# Mutations in a minibinder against a bacterial guanine-specific ribonuclease

The starting design was a 65-residue helical minibinder that lay mostly against surface loops of its target, a bacterial guanine-specific ribonuclease with a cold-shock DNA-binding domain. All structures and binding outcomes described here are computational estimates, and none was measured.

Target sequence: MAPSASSTKSAAADGTCDLSGLPPEADKTVELIQAGGPFPYPRNDGVVFGNYEGRLPKHERGYYHEYTVPTPGSKHRGKRRIVTGGAPQNDPPEYYYTGDHYESFCLIGGM

Starting binder sequence: NLDEPEFARLLREGQTHLARGQFRQTLATLARMHKMLSASDEEHPEANEALERLGEAHDRKKAAQ

Predicted starting complex, target first:
């Protein structure tokens, strides 16, 4: 019997997702990141993400940056974000997606 | 829009935790401040700067330990 069958796995370690399974606005956000903008929320998009809750792997300040993934039909920024990890900021090795306002993340595969 | 009195209270709480070397509590407070700012549709440059300064101060003090 698997002794850890009841251990709920953190989505961070096994939580990968395909870009094709995410809202199509995530594709656009990735395009903007790689182009260096312009971003729809210029004072919010591209800022350092502190990872204060430690849900992503630990790195020095400045490793992570966050970007809004717009929610269609909403007048608010919503809960969807992409967080990039590593350098360069416009072609980073890691892209994470959250649809629940930083409560969980999946690593976007095939990037 | 940002609940400015609550943000200011959290900032003071985080500064107190950091002064006492309570790093886990400082991080929890930073996370709450970040979520408040991120939930706002308006720009809050002073509040964002305050969050960043506290985060940087935490990192410096933690590293000096």
């Amino acid at each position: 019997m698997a002794p850890s069958a009841s251990s709920t796995k953190s989505a961070a370690a096994d939580g990968t997702c395909d870009l094709s399974g995410l809202p199509p606005e995530a594709d656009k956000t990735v395009e903007l990141i790689q182009a260096g903008g312009p971003f729809p929320y210029p004072r919010n998009d591209g800022v350092v993400f502190g990872n204060y809750e430690g849900r992503l792997p630990k790195h020095e300040r400045g490793y992570y940056h966050e970007y809004t993934v717009p929610t269609p039909g909403s007048k608010h920024r919503g809960k969807r974000r992409i967080v990039t990890g590593g350098a360069p900021q416009n072609d980073p090795p890691e892209y994470y997606y959250t649809g629940d306002h930083y409560e969980s993340f999946c690593l976007i595969g095939g990037m | 829009n940002l609940d400015e009195p609550e943000f200011a209270r959290l900032l003071r709480e985080g500064q107190t935790h950091l002064a006492r070397g309570q790093f886990r509590q400082t991080l929890a407070t930073l996370a709450r401040m970040h979520k408040m700012l991120s939930a706002s549709d308006e720009e809050h440059p002073e509040a964002n700067e305050a969050l960043e300064r506290l985060g940087e101060a935490h990192d410096r003090k933690k590293a000096a330990q």

On binder helix 2, L27 and L30 rested against target Y52, while H34, K35 and S38 made polar contacts around target Y102. The following loop reached target R43, H76 and R77, and helix 3 ran past target R61. Each candidate was made from the working design, the best up to that point, and compared with it.

## H34Y/E43L/P45S

Binder H34 lay against target F49, Y52 and Y102 and hydrogen-bonded to target E66. E43 formed a salt bridge with target R43, and P45 had no stable contact. The candidate ranked far lower. The binder adopted another pose, in which S45 hydrogen-bonded to target H101, L43 only grazed target R43, and Y34 had no lasting partner. Tyrosine may be too large for the histidine's site, although it was not tested alone.

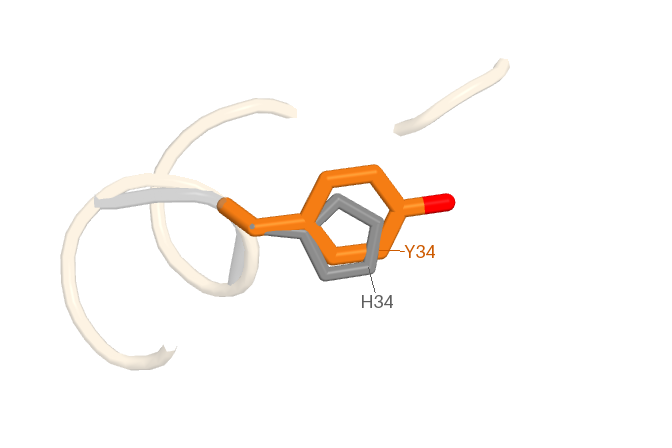
H34Y, with the old binder overlaid on the new pose and no target residue near enough to draw (close-ups show old side chains in gray, new ones in orange and target residues in blue). Here and below, any dashes link polar atoms that lie close in one sampled model; the discussion ignores those that don't recur across predictions.

## K35S/D41L/E43V

Binder K35 formed salt bridges with target E53 and E103, D41 hydrogen-bonded to target H76 and the R77 backbone, and E43 paired with target R43. Predicted affinity fell sharply. The binder could not be placed reliably, plausibly because several polar anchors were removed at once.

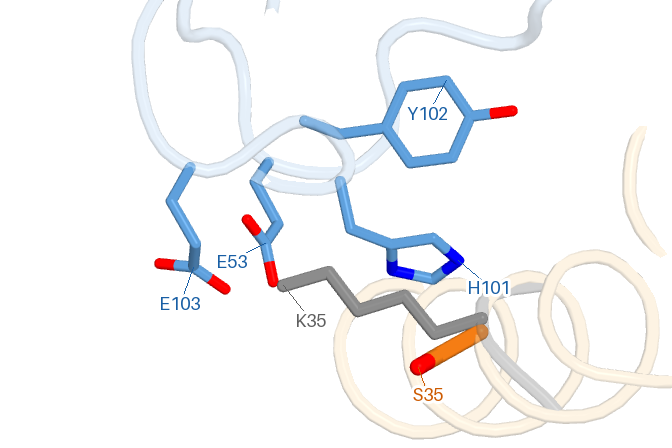
K35S beside target E53, H101, Y102 and E103.

## K35H/L51Q/E52A

Binder K35 bridged the two target glutamates, L51 brushed target Y52, and E52 paired with target R61. This was a much poorer predicted binder. H35 hydrogen-bonded to target E53 and H101 but formed neither salt bridge. Binder H34 also lost target Y52, and D59 lost its bridge to target R61. A shorter, mostly neutral histidine probably substitutes poorly for lysine between two acids.

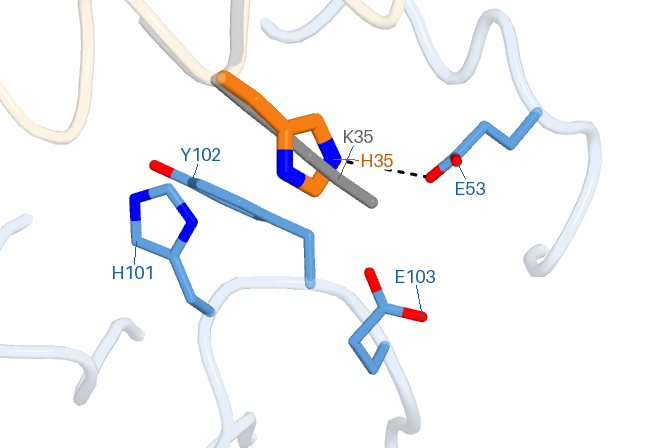
K35H with target E53, H101, Y102 and E103.

## S40M/E43S/E52M

Binder S40 made slight contact with target R77, while E43 and E52 formed salt bridges with target R43 and R61, respectively. The candidate ranked higher and became the working design. The M40 backbone hydrogen-bonded to target R77, S43 stayed against target R43, and M52 reached target V48. New nonpolar packing may have outweighed the lost salt bridges, which often contribute little when exposed to water.

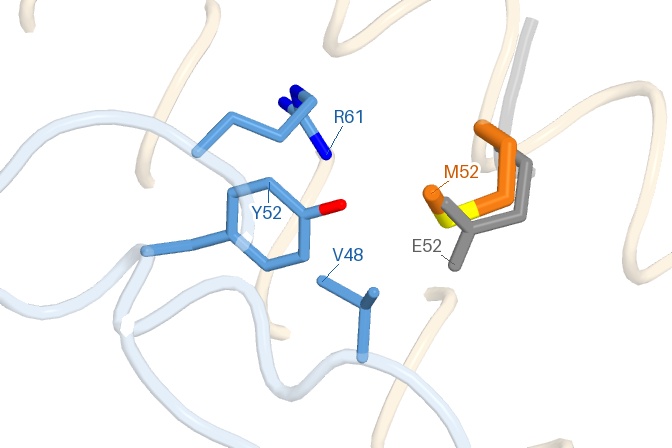
E52M near target V48, Y52 and R61.

## L30M/G55A/H58F

Binder L30 touched target Y52, the G55 backbone hydrogen-bonded to target R61, and H58 had no consistent partner. The modelled interaction grew stronger, and all three mutations were kept. M30 remained on target Y52, A55 packed against target Y52 and R61, and F58 only skimmed that arginine. Alanine adds a methyl group and favors a helix more than glycine does, either of which could have contributed.

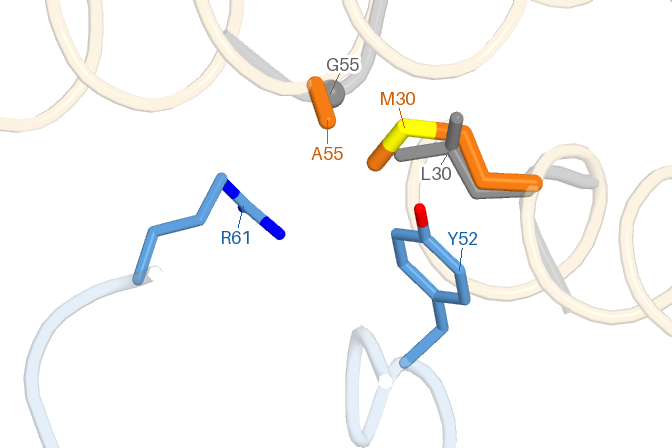
G55A and L30M with target Y52 and R61.

## K35L/S43D

Besides its salt bridges, binder K35 lay along target H101 and Y102, while S43 touched target R43. The pair was predicted to be severely damaging. L35 retained only target H101, and D43 gained a salt bridge to target R43. That new bridge apparently could not replace those made by the lysine.

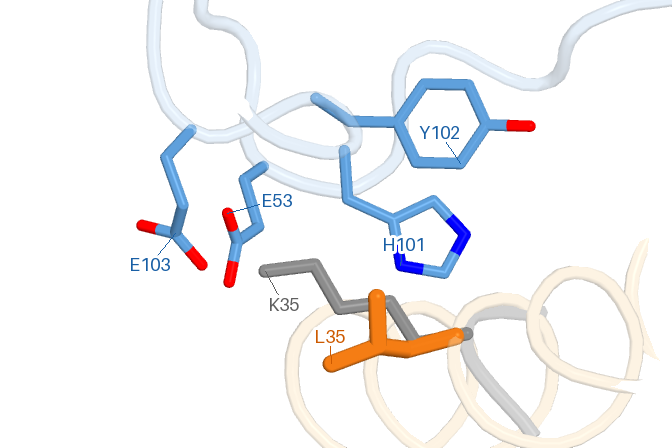
K35L among target E53, H101, Y102 and E103.

## A31R/M40K/D59E

Binder A31 sat against target E53, the M40 backbone bonded to target R77, and D59 paired with target R61. The candidate ranked far lower, and no dependable pose emerged. Arginine may have crowded the alanine's site, or lysine may have been repelled by target R77, but there were no reliable contacts to check either idea.

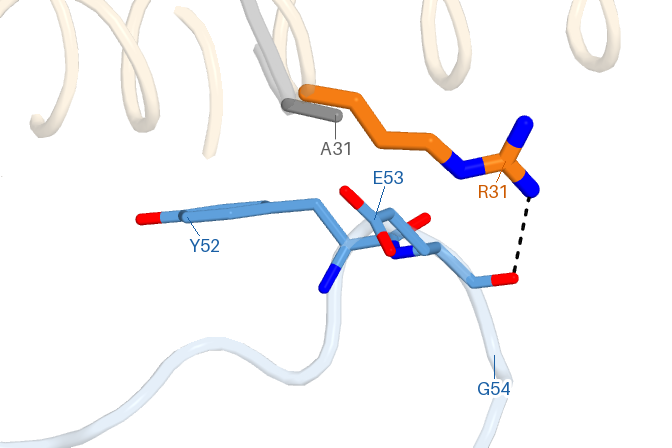
A31R near target Y52, E53 and G54.

## E42Q/L51E/A55E

Binder E42 grazed target N44, L51 by now packed against target Y52, and A55 touched target Y52 and R61. The modelled interaction became much weaker. E55 gained a hydrogen bond and a salt bridge with those partners, but E51 scarcely reached the tyrosine. Binder K35, M52 and D59 lost their links to target E53, V48 and R61, respectively. Placing acids in this packed patch probably disturbed its neighbors.

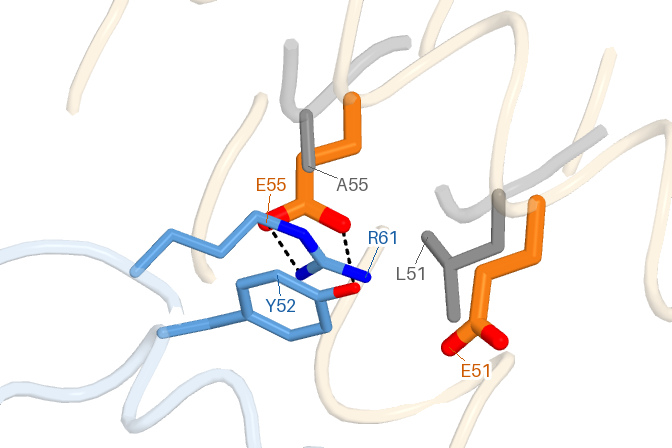
A55E and L51E with target Y52 and R61.

## H44Y/N48R

Neither binder H44 nor N48 had a persistent target contact. Predicted affinity rose, and this candidate became the working design. Y44 still had no partner, whereas R48 lay against target V47. Binder S43 gained a hydrogen bond to target R43, and M52 added contact with target R61. The long arginine side chain may have extended the packed surface, though an indirect effect of Y44 remained possible.

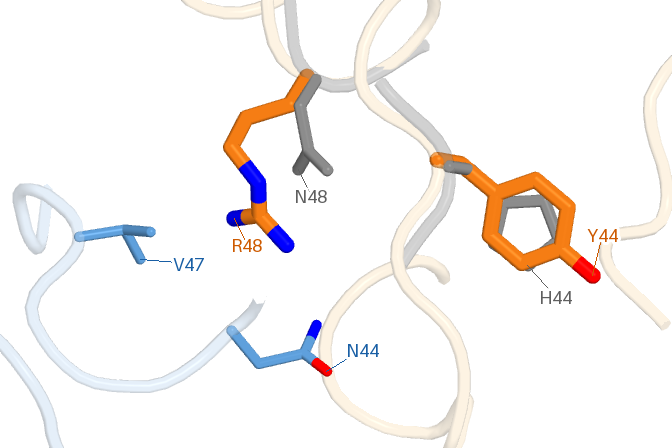
N48R and H44Y near target N44 and V47.

## L27M/M30H/S43D

Binder L27 and M30 both rested on target Y52, and S43 hydrogen-bonded to target R43. The result was a far poorer predicted binder. M27 and H30 still touched the tyrosine, and F58 joined them, but H34 and L51 lost it. D43 formed a salt bridge with target R43, while binder R48 left target V47 and lay near that same arginine. Altered packing and repulsion between the arginines were both plausible causes.

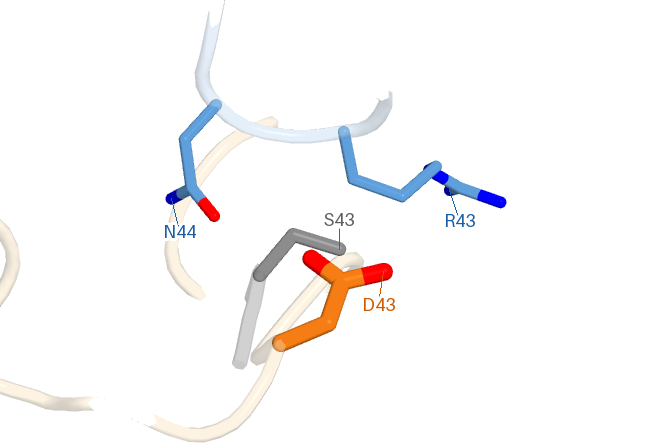
S43D beside target R43 and N44.

## M30A/S43E/M52E

Binder M30 contacted target Y52, S43 bonded to target R43, and M52 spanned target V48 and R61. Predicted affinity dropped steeply. A30 and E43 still touched their partners, but E52 had no stable contact. Binder R48 lost target V47, and A55 lost target R61. Reduced packing along helix 3 was the likeliest explanation.

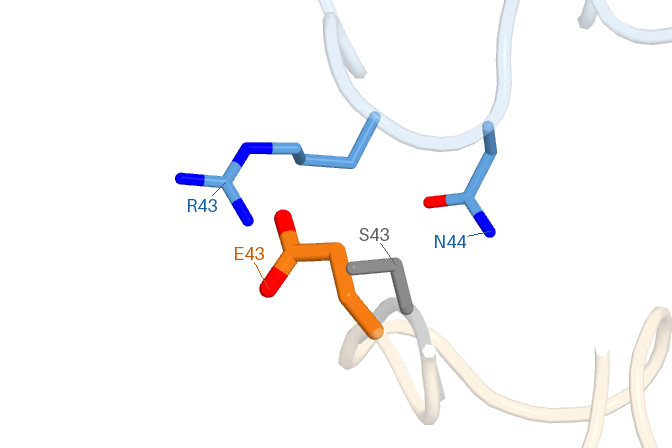
S43E beside target R43 and N44.

## M40S/F58Y

Binder M40 engaged target R77 through its backbone, and F58 lightly touched target R61. The mutations were predicted to be tolerated, with about the same rank, and were not carried forward. S40 and Y58 reproduced the earlier contacts, suggesting that neither depended much on the side chain.

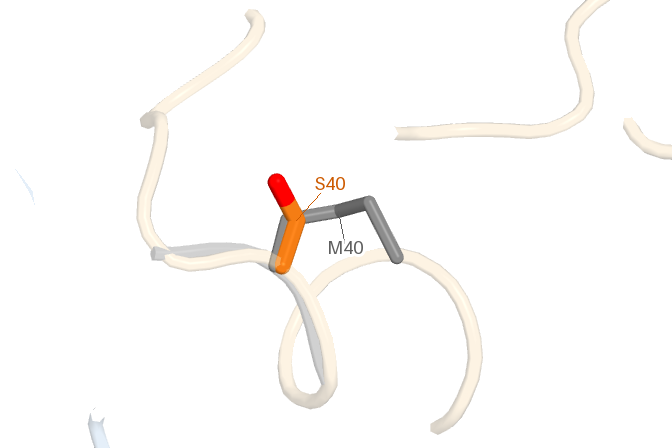
M40S, with no target residue close enough to show.

## S43H/E56W/D59Y

Binder S43 hydrogen-bonded to target R43, while E56 brushed target R61 and D59 formed a salt bridge with it. This candidate ranked far below the working design. The pose changed, and none of the new residues held a target contact. Bulky rings may have fitted these polar sites poorly, but their effects could not be separated.

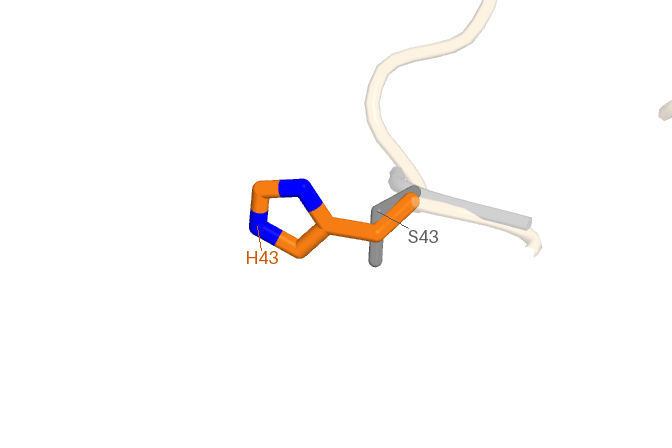
S43H, with the old binder superimposed on the new pose and no target residue within drawing range.

## K35L/S38Q

Binder K35 paired with target E53 and E103, and the S38 side chain hydrogen-bonded to target R81, H101 and Y102. The modelled interaction weakened greatly. L35 touched only target Y102. Q38 kept the backbone bonds and reached target E66, but its side chain bonded only to target Y102. The loss of salt bridges and of serine's compact hydrogen-bond network probably mattered.

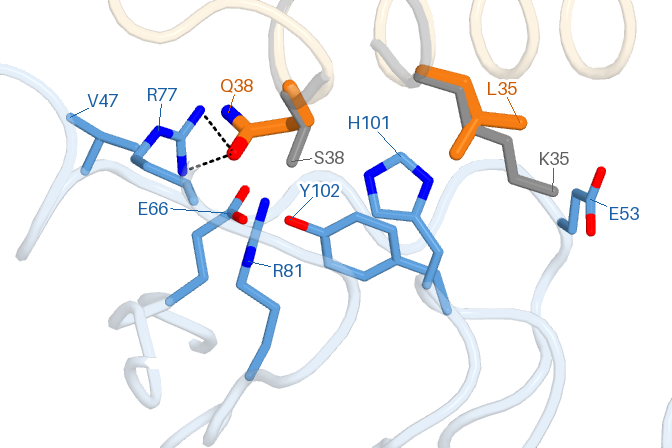
S38Q and K35L with target V47, E53, E66, R77, R81, H101 and Y102.

## L27V/R48L/D59I

Binder L27, R48 and D59 contacted target Y52, V47 and R61, respectively. The combination was predicted to be highly damaging. The binder sat differently, with no sustained contact from any mutated position. Shorter reach, the lost salt bridge and the placement of β-branched residues in helices could each have played a part.

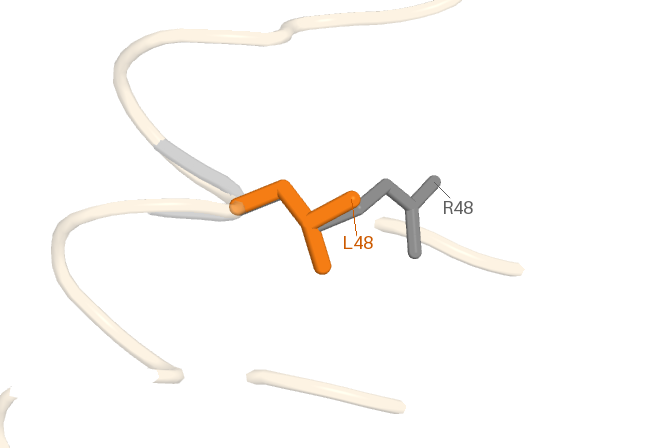
R48L, with the old binder laid over the new pose and no target residue near enough to appear.

## S43D/A55G

Binder S43 hydrogen-bonded to target R43, and A55 lay against target Y52 and R61. The candidate ranked lower and was not kept. D43 formed a salt bridge with target R43, while G55 offered only a backbone hydrogen bond to target R61. The result was consistent with a useful methyl group at position 55, although the aspartate may also have been costly.

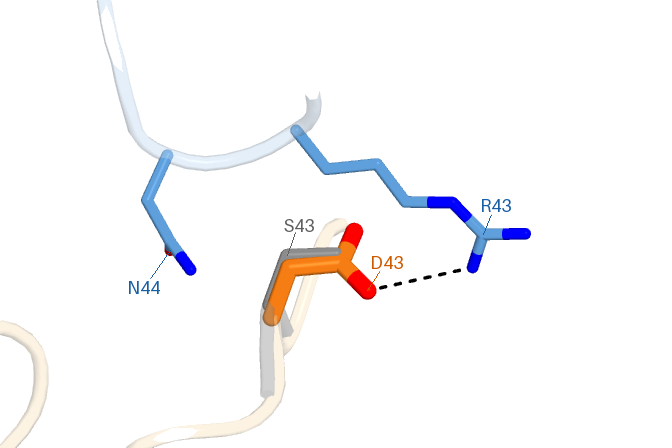
S43D with target R43 and N44.

## L30M/S40M/E43S/H44Y/N48R/E52M/G55A/H58F

The best design combined these retained mutations. It ranked far higher than the start, and its interface was predicted with confidence.

Final binder sequence: NLDEPEFARLLREGQTHLARGQFRQTLATMARMHKMLSAMDESYPEAREALMRLAEAFDRKKAAQ

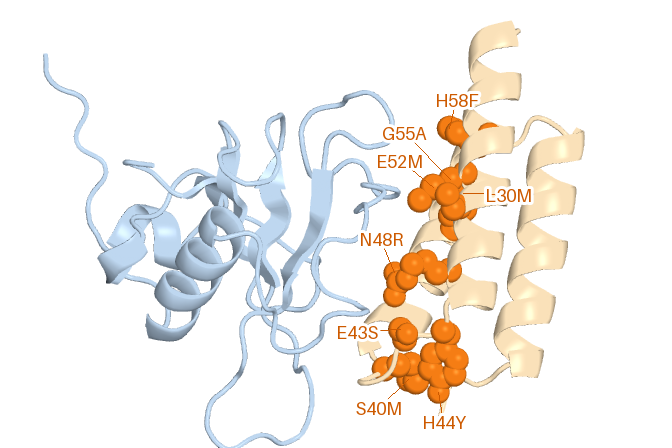
The final complex, with the target in pale blue, the binder in pale orange and side chains that differ from the start as orange spheres.

Because mutations were always tested in groups, the preferences at single positions are inferences. The predictions favored a polar core on the binder: H34 among the target's aromatic rings and bonded to its E66, a positive K35 between target E53 and E103, and a small hydroxyl at S38 for target R81, H101 and Y102. In the loop, D41 and the backbone at position 40 held the target's H76–R77 segment, and serine was favored opposite target R43.

Around this core, the predictions favored nonpolar packing, with binder L27, M30, L51 and a small A55 around target Y52, and M52 on target V48. A long R48 reached target V47, and an acidic D59 paired with target R61. Binder positions 40 and 58 allowed some variation. The predictions argued against replacing K35, enlarging residues 31, 34 or 38, putting acids at 51, 52 or 55, or giving up packing for a salt bridge to target R43 or R61.